# Reshaping a minibinder against a bacterial cytoplasmic protein

The target was a bacterial cytoplasmic protein, or possibly one domain of it: MIESKEVATKISELMLNIGKELNESVFLVQEQCSESEFFIYRRQVGIIMGNILLDVLNPLYEKHADLKPRELK

The starting design was an 86-residue minibinder: SVEELLKEMKKKVEKLEELLEEAEEIELDPEQRAIIRVMKMFAKFVKYIYGGDDGGDDLDPKILKKLIKQANKYLKILEKIIKENS

Computed backbone of the complex, before any changes:
Amino acid sequence: MIESKEVATKISELMLNIGKELNESVFLVQEQCSESEFFIYRRQVGIIMGNILLDVLNPLYEKHADLKPRELK
Amino acid sequence: SVEELLKEMKKKVEKLEELLEEAEEIELDPEQRAIIRVMKMFAKFVKYIYGGDDGGDDLDPKILKKLIKQANKYLKILEKIIKENS
Repeated sequence: MIESKEVATKISELMLNIGKELNESVFLVQEQCSESEFFIYRRQVGIIMGNILLDVLNPLYEKHADLKPRELK
Repeated sequence: SVEELLKEMKKKVEKLEELLEEAEEIELDPEQRAIIRVMKMFAKFVKYIYGGDDGGDDLDPKILKKLIKQANKYLKILEKIIKENS
């Protein structure tokens, strides 16, 4: 469990940026690979992005309430 | 049933996407913009996993209920942001 707010902030940004790059890789496969390769890859990326959000980002926000917008409180 | 949970989740995500588009026209503070990025990532991964006809490999109702609960939380937050800033 990450206790440092400064580190948690950096990890949160890193995870969101990874999600962006994963999404861009889906577009690459869509443009350059077969339709069946695209749908399989996209689903795997979705699973990865879900794990990032549910297992990393959400616990970080729950631990560090001031990283959440006050509307989430 | 799993099928009912999946239909409910897809409906919640579609509504979330509609509100996220509406929020793009609103001037938000940095914290609100950060949660909007999280909501967009949530909607995208759900669509990538469950947006097809066959639902997907993860038909665990515990996971689907967790996702529906998260979507409801995001919908409440986003609706409040839009009301207070529009």

The site was largely helical. The binder's second helix lay across a hydrophobic patch formed by target Leu16, Met49 and Leu53, reaching target Asn23 and Arg43 at one end and Pro69 at the other. Its third helix met target Leu54, Glu71 and Leu72.

All structures and outcomes here were computed, with each design judged at its predicted interface, and none was measured. Each round made one or two swaps in the binder's best version so far, called the template.

## The central patch and its rim

Round 1, p.Asp57Asn + p.Lys80Arg, left predicted affinity about the same. Asn57 gave up a faint contact with target Arg43, while Arg80 formed a salt bridge with target Glu71, which lysine had only grazed. Exposed charge pairs often add little because water competes for them. Neither swap was kept.

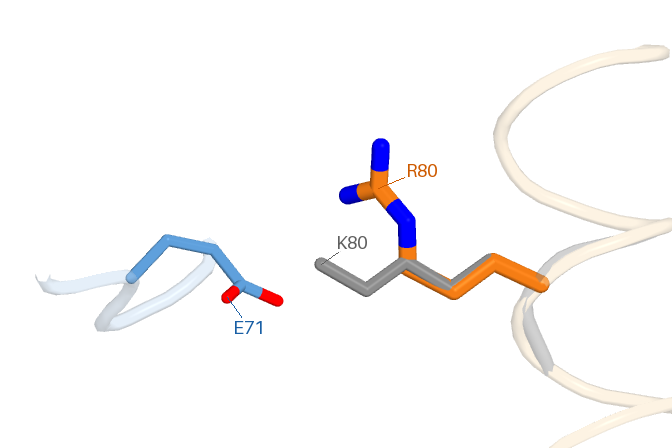
The p.Lys80Arg swap beside target Glu71, with the old binder laid onto the new pose, the old side chain gray, the new one orange and the target blue. Dashes in these pictures mark polar contacts in a single prediction; only those that persist from model to model count as bonds in the text.

In round 2, p.Met41Ala made no clear difference to the prediction and was set aside. Methionine had rested against target Gly19, Met49 and Ile52, whereas alanine only brushed Leu16 and Leu53. The binder shifted, losing some contacts but bringing its Phe45 against target Gly19 and Val45, which may have compensated.

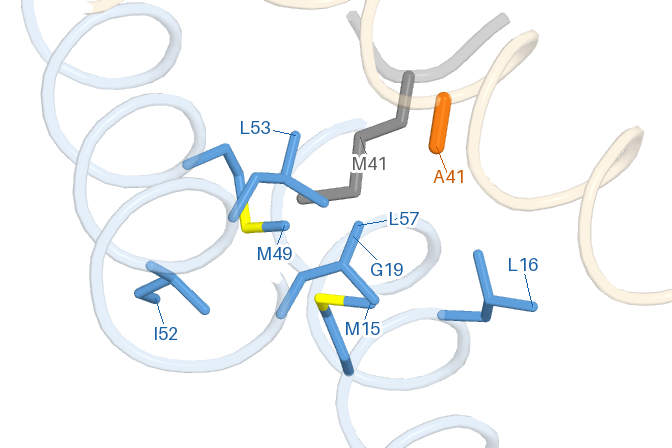
The p.Met41Ala swap among target Leu16, Gly19, Met49, Ile52 and Leu53.

Round 3 tried p.Glu31Phe + p.Tyr74Phe, and predicted affinity was lower, so the template stood. Binder Glu31 had leaned on target Pro69, and binder Tyr74 had skimmed target Leu53 and Asn58. The variant could not be placed reliably on the target, leaving no new contacts to explain the loss.

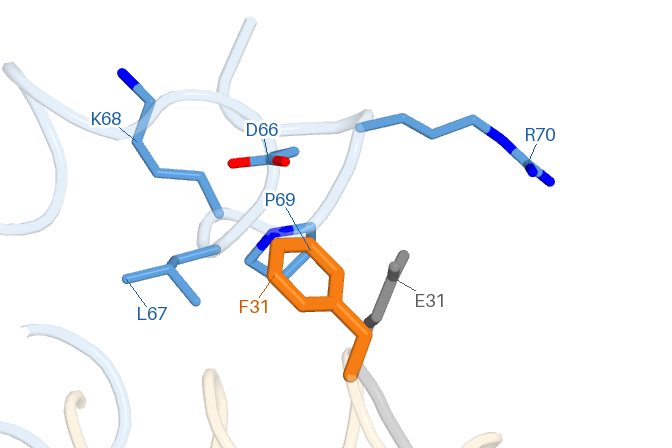
The p.Glu31Phe swap near target Lys68, Pro69 and Arg70, with the variant laid onto the earlier pose.

Round 4's p.Glu31Asp was expected neither to help nor to hurt. The shorter side chain kept its negative charge but scarcely reached target Pro69, suggesting that this packing mattered little. Glutamate stayed.

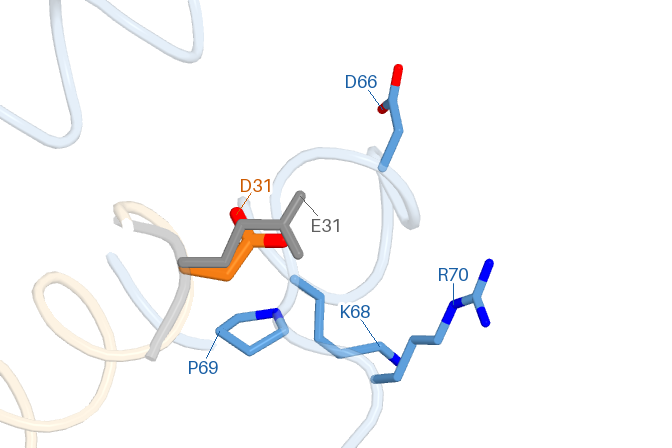
The p.Glu31Asp swap beside target Pro69 and Arg70.

With p.Arg37Leu + p.Leu67Met in round 5, predicted affinity held level. Leu37 still lay against target Leu16 but could not make arginine's hydrogen bond to target Asn17, and Met67 lost leucine's contact with target Leu54. Neither lost contact seemed essential, and the template was unchanged.

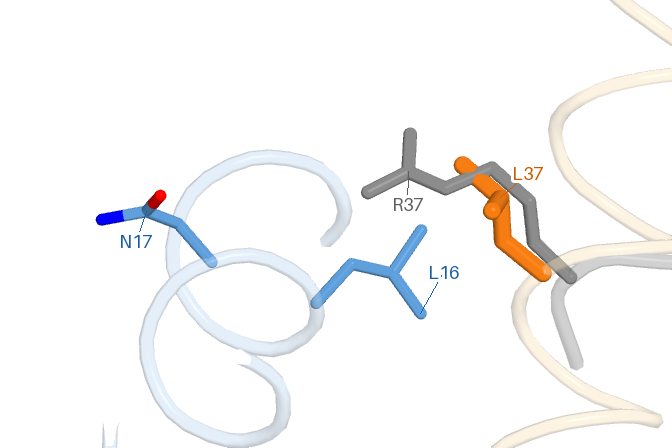
The p.Arg37Leu swap next to target Leu16 and Asn17.

## Around target Leu16, Tyr61 and Pro69

Round 6 brought p.Val38Ile + p.Gly55Phe, and predicted affinity was higher. Valine had touched target Leu16 and Tyr61; isoleucine, one carbon larger, met Tyr61 and Pro69. Loop position 55 had no lasting target contact before or after. Elsewhere, binder Glu31 gained a hydrogen bond to the backbone of target Arg70, and binder Ile35 and Tyr74 reached target Glu71 and Leu72, respectively. Better hydrophobic filling at 38 is plausible, though neither swap was tested alone. Both entered the template.

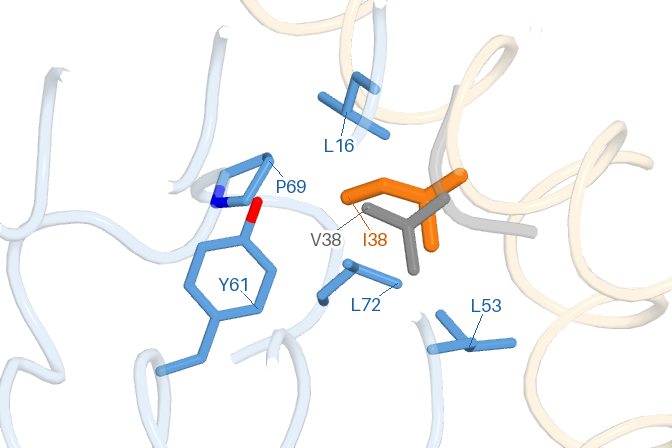
The p.Val38Ile swap among target Leu16, Tyr61, Pro69 and Leu72.

Round 7, p.Asp29Tyr + p.Arg37Tyr, was expected to hurt and was dropped. In the template, binder Asp29 had formed a salt bridge with target Arg70, while binder Arg37 had paired with target Glu13 and hydrogen-bonded to Asn17. The uncharged tyrosines kept only the contact between position 37 and target Leu16. The pose shifted, and binder Glu31 also let go of target Arg70. Since round 5 had tolerated losing Arg37, the damage may have come from the broken links to Arg70 or from aromatic bulk.

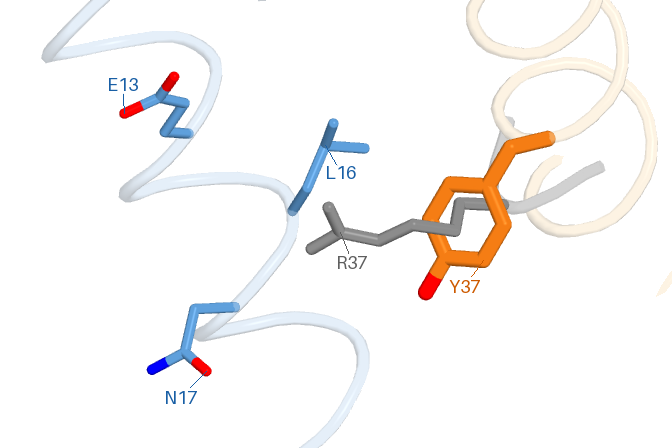
The p.Arg37Tyr swap facing target Glu13, Leu16 and Asn17.

## Along the target's Met49 helix

In round 8, p.Phe42Met + p.Lys44Arg gave much the same predicted affinity and was not adopted. Met42 covered target Leu53 as phenylalanine had, and Arg44 lay along target Asn23 and Met49 as lysine had. Each swap preserved its position's broad chemistry, and a new hydrogen bond from binder Gln70 to target Asn58 brought no evident benefit.

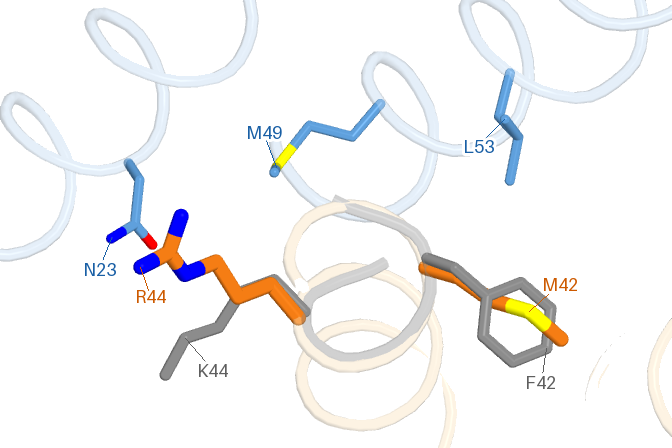
The p.Phe42Met + p.Lys44Arg swaps against target Asn23, Met49 and Leu53.

Round 9's lone swap, p.Met41Leu, raised predicted affinity and joined the template. Methionine had contacted target Leu16, Met49 and Ile52; leucine settled against Met49 and Leu53, and binder Glu31 picked up target Pro69. Leucine is less flexible than methionine and offers more hydrophobic surface than alanine, which may explain why it suited this greasy patch.

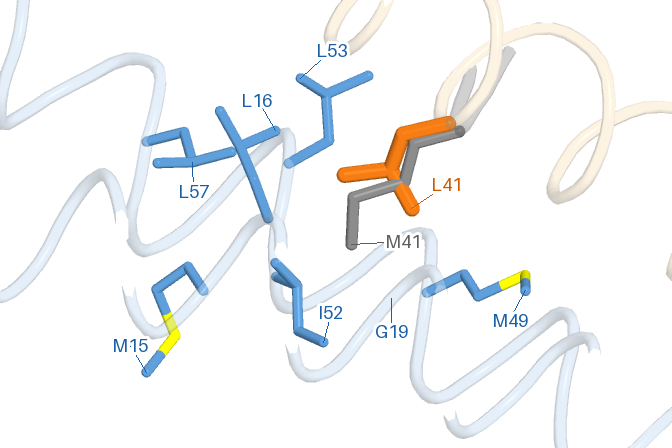
The p.Met41Leu swap among target Leu16, Met49, Ile52 and Leu53.

For p.Gln32Glu + p.Ile49Phe in round 10, the prediction hardly moved, and neither was kept. Position 32 lost its slight contact with target Arg70 and Glu71. Phe49 retained isoleucine's backbone hydrogen bond to target Arg43 and its packing against Gly46 and Ile47. It also leaned on Arg43, apparently for little return.

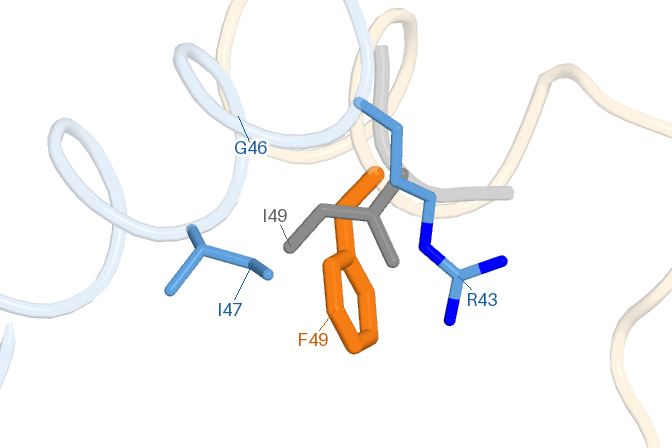
The p.Ile49Phe swap beside target Arg43, Gly46 and Ile47.

## The binder's loop and the target's Pro69 to Leu72 stretch

Round 11 tested p.Asp54Arg, with no real change in predicted affinity or any to the template. Neither residue at this loop position held a contact with the target, so the reversed charge probably had little to act on.

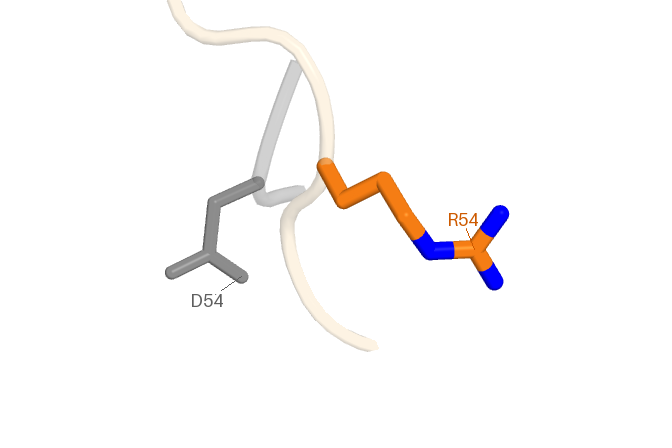
The p.Asp54Arg swap, with no target residue near enough to draw.

Round 12 combined p.Ile35Ala + p.Lys44Asn, and predicted affinity was much higher. Ile35 had pressed against target Pro69, Glu71 and Leu72; alanine kept Pro69 and Leu72. Asn44 stayed on target Met49 but lacked lysine's contact with Asn23. Meanwhile, binder Gln32 reached target Glu71 and binder Met39 reached target Leu72. A smaller residue at 35 may have let the helix sit closer, although the change at 44 could also have contributed. Both were carried forward.

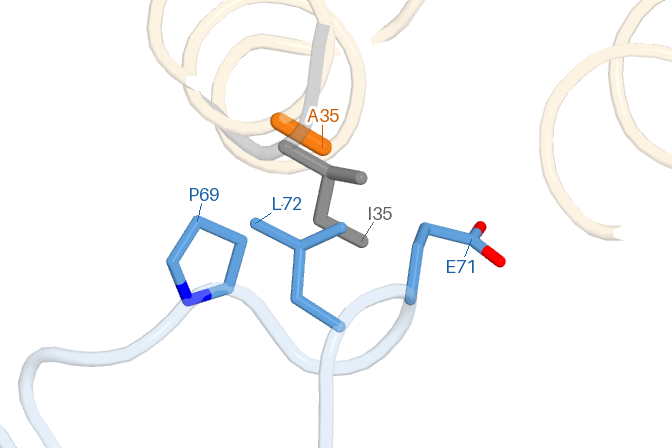
The p.Ile35Ala swap against target Pro69, Glu71 and Leu72.

Tried alone in round 13, p.Gln32Glu was predicted to be neutral. Glutamate touched target Glu71 just as glutamine had, but put two negative charges close together. Surrounding water may have softened the repulsion. Glutamine remained.

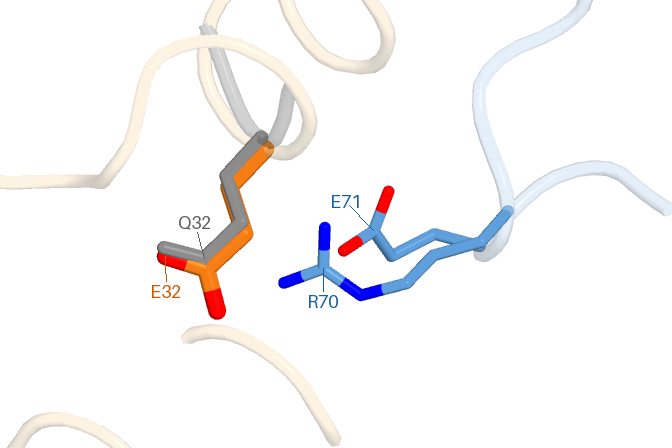
The p.Gln32Glu swap near target Arg70 and Glu71.

Round 14, p.Met39Ile, left expected affinity where it was, and methionine stayed. Both side chains rested on target Leu72, so either hydrophobic shape seemed to serve.

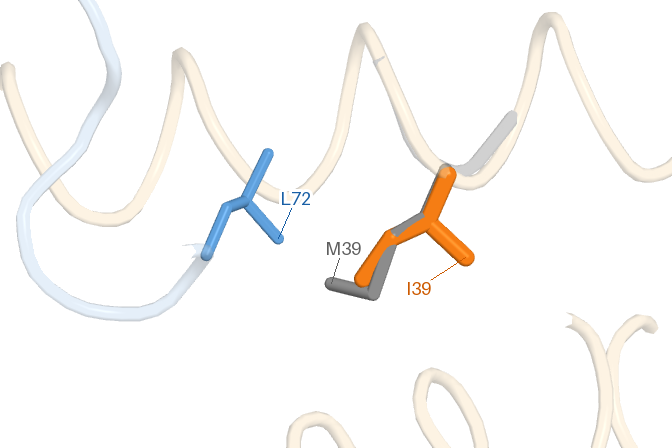
The p.Met39Ile swap beside target Leu72.

In round 15, p.Ala34Leu produced no clear predicted gain or loss. Leucine sat against target Pro69, which alanine had hardly reached, and binder Phe45 picked up target Leu54. The added contacts did not translate into an advantage, and the swap was left out.

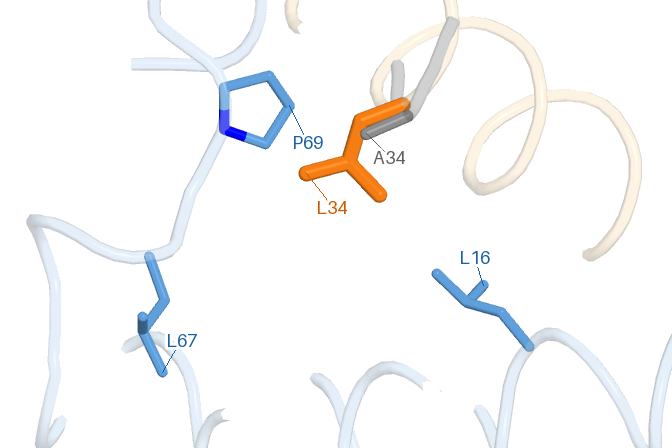
The p.Ala34Leu swap near target Leu16, Leu67 and Pro69.

Round 16 paired p.Ala35Leu + p.Phe42Ile, and predicted affinity was far lower. Leu35 added target Glu71 to alanine's contacts with Pro69 and Leu72, while Ile42 kept phenylalanine's contact with target Leu53. However, binder Asp29 lost its salt bridge to target Arg70, and binder Gln32 and Met39 lost the contacts gained in round 12. That reversal suggests bulk at 35 wedged the surfaces apart, though isoleucine at 42 may share the blame. Both were discarded.

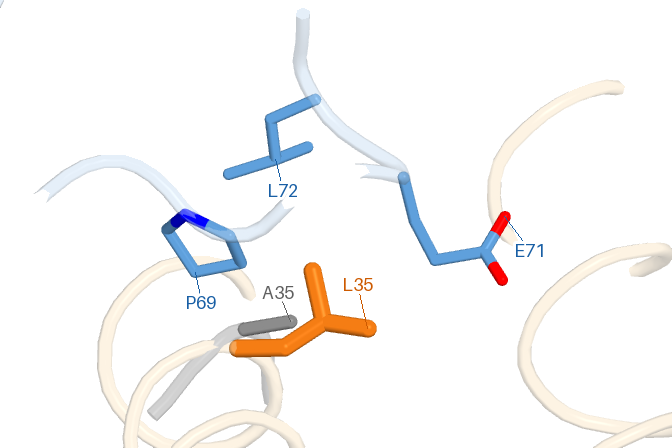
The p.Ala35Leu swap against target Pro69, Glu71 and Leu72.

With round 17's p.Glu31Asp + p.Ala34Leu, modelled affinity stayed near that of the template, which was retained. Asp31 preserved the salt bridge to target Arg70 but lost the hydrogen bond to its backbone and sat near the like charge of target Glu71. Leu34 again met target Pro69, while binder Gln32 slipped off target Glu71. Small gains and losses may have cancelled.

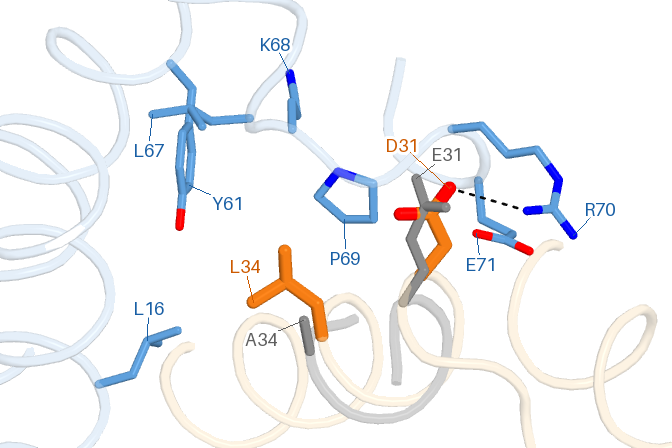
The p.Glu31Asp + p.Ala34Leu swaps around target Pro69, Arg70 and Glu71.

Round 18, p.Asp54Arg + p.Ile77Val, was expected to make little difference and was not kept. Position 54 again made no stable contact. On the binder's third helix, valine reached target Glu71 and Leu72 as isoleucine had, so the extra carbon seemed dispensable.

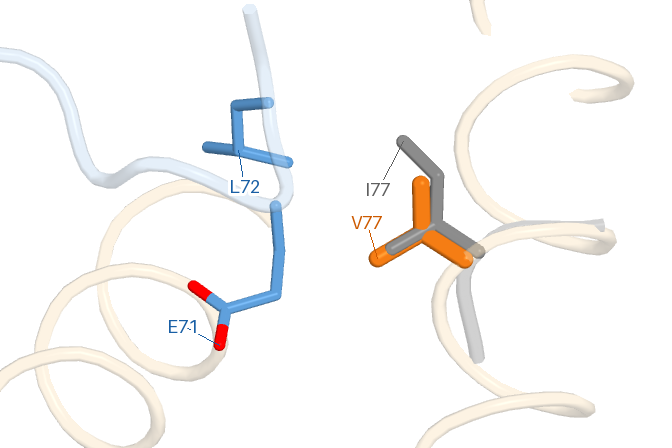
The p.Ile77Val swap next to target Glu71 and Leu72.

## Over target Gly50 and Leu53

Round 19 introduced p.Leu41Glu + p.Phe45Val, which was expected to hurt badly and was rejected. Glu41 left leucine's partners, target Met49 and Leu53, for Gly19. Val45 still touched target Met49 and Gly50 but fell short of Leu53, which the ring had covered. Farther away, binder Glu31 lost its salt bridge to target Arg70, and binder Ile38 lost target Leu16. Placing a charge on a hydrophobic surface and removing a broad ring could each be costly, but their effects were not separated.

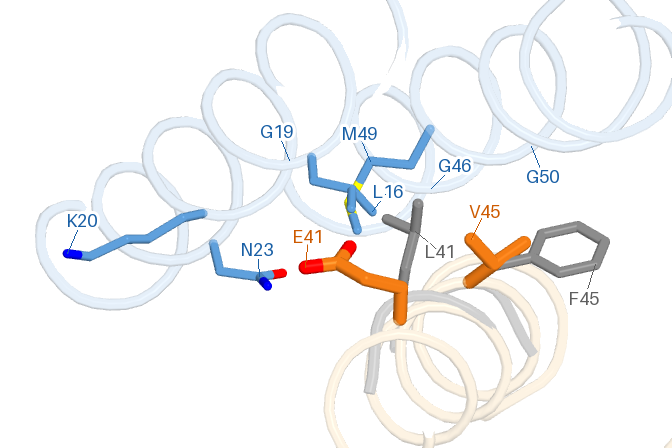
The p.Leu41Glu + p.Phe45Val swaps over target Gly19, Met49 and Gly50.

## The whole interface

The best design was the template from round 12. It carried p.Ile35Ala + p.Val38Ile + p.Met41Leu + p.Lys44Asn + p.Gly55Phe, with a confidently modelled interface and much higher predicted affinity than the start.

Its sequence was: SVEELLKEMKKKVEKLEELLEEAEEIELDPEQRAAIRIMKLFANFVKYIYGGDDFGDDLDPKILKKLIKQANKYLKILEKIIKENS

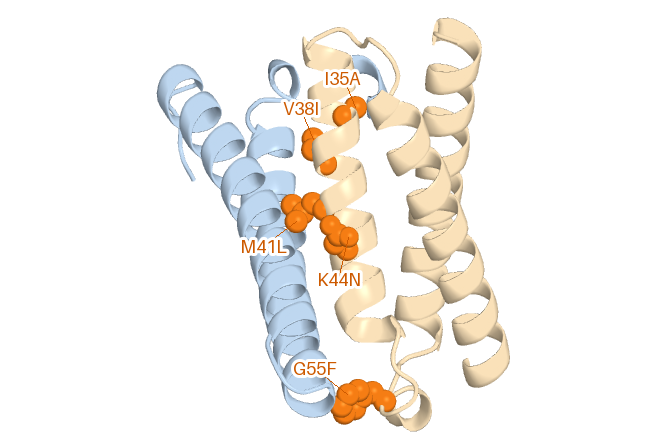
The final complex, with the target pale blue, the binder pale orange and the side chains that differ from the start shown as orange spheres.

The predictions favored a binder helix with a snug hydrophobic face: Ile38 against target Leu16, Tyr61, Pro69 and Leu72, and Leu41, Phe42 and Phe45 over the patch around target Met49 and Leu53. Only leucine at 41 showed its benefit in isolation. Small Ala35 was favored together with neutral Asn44, and Ile38 together with Phe55, which touched target Arg43 in the final model.

Polar contacts framed that face. The binder's acidic Asp29 and Glu31 paired with target Arg70, and its Arg37 with target Glu13. Binder Tyr48, which was never varied, hydrogen-bonded to target Asn23. Binder positions 32, 34, 39, 49, 54 and 77 tolerated the alternatives tried without improving.

The warnings all came from paired swaps. With that caveat, the predictions favored avoiding bulk at binder position 35 alongside isoleucine at 42, a charge at 41 alongside a small residue at 45, and aromatic rings in place of the charged residues at 29, 31 and 37.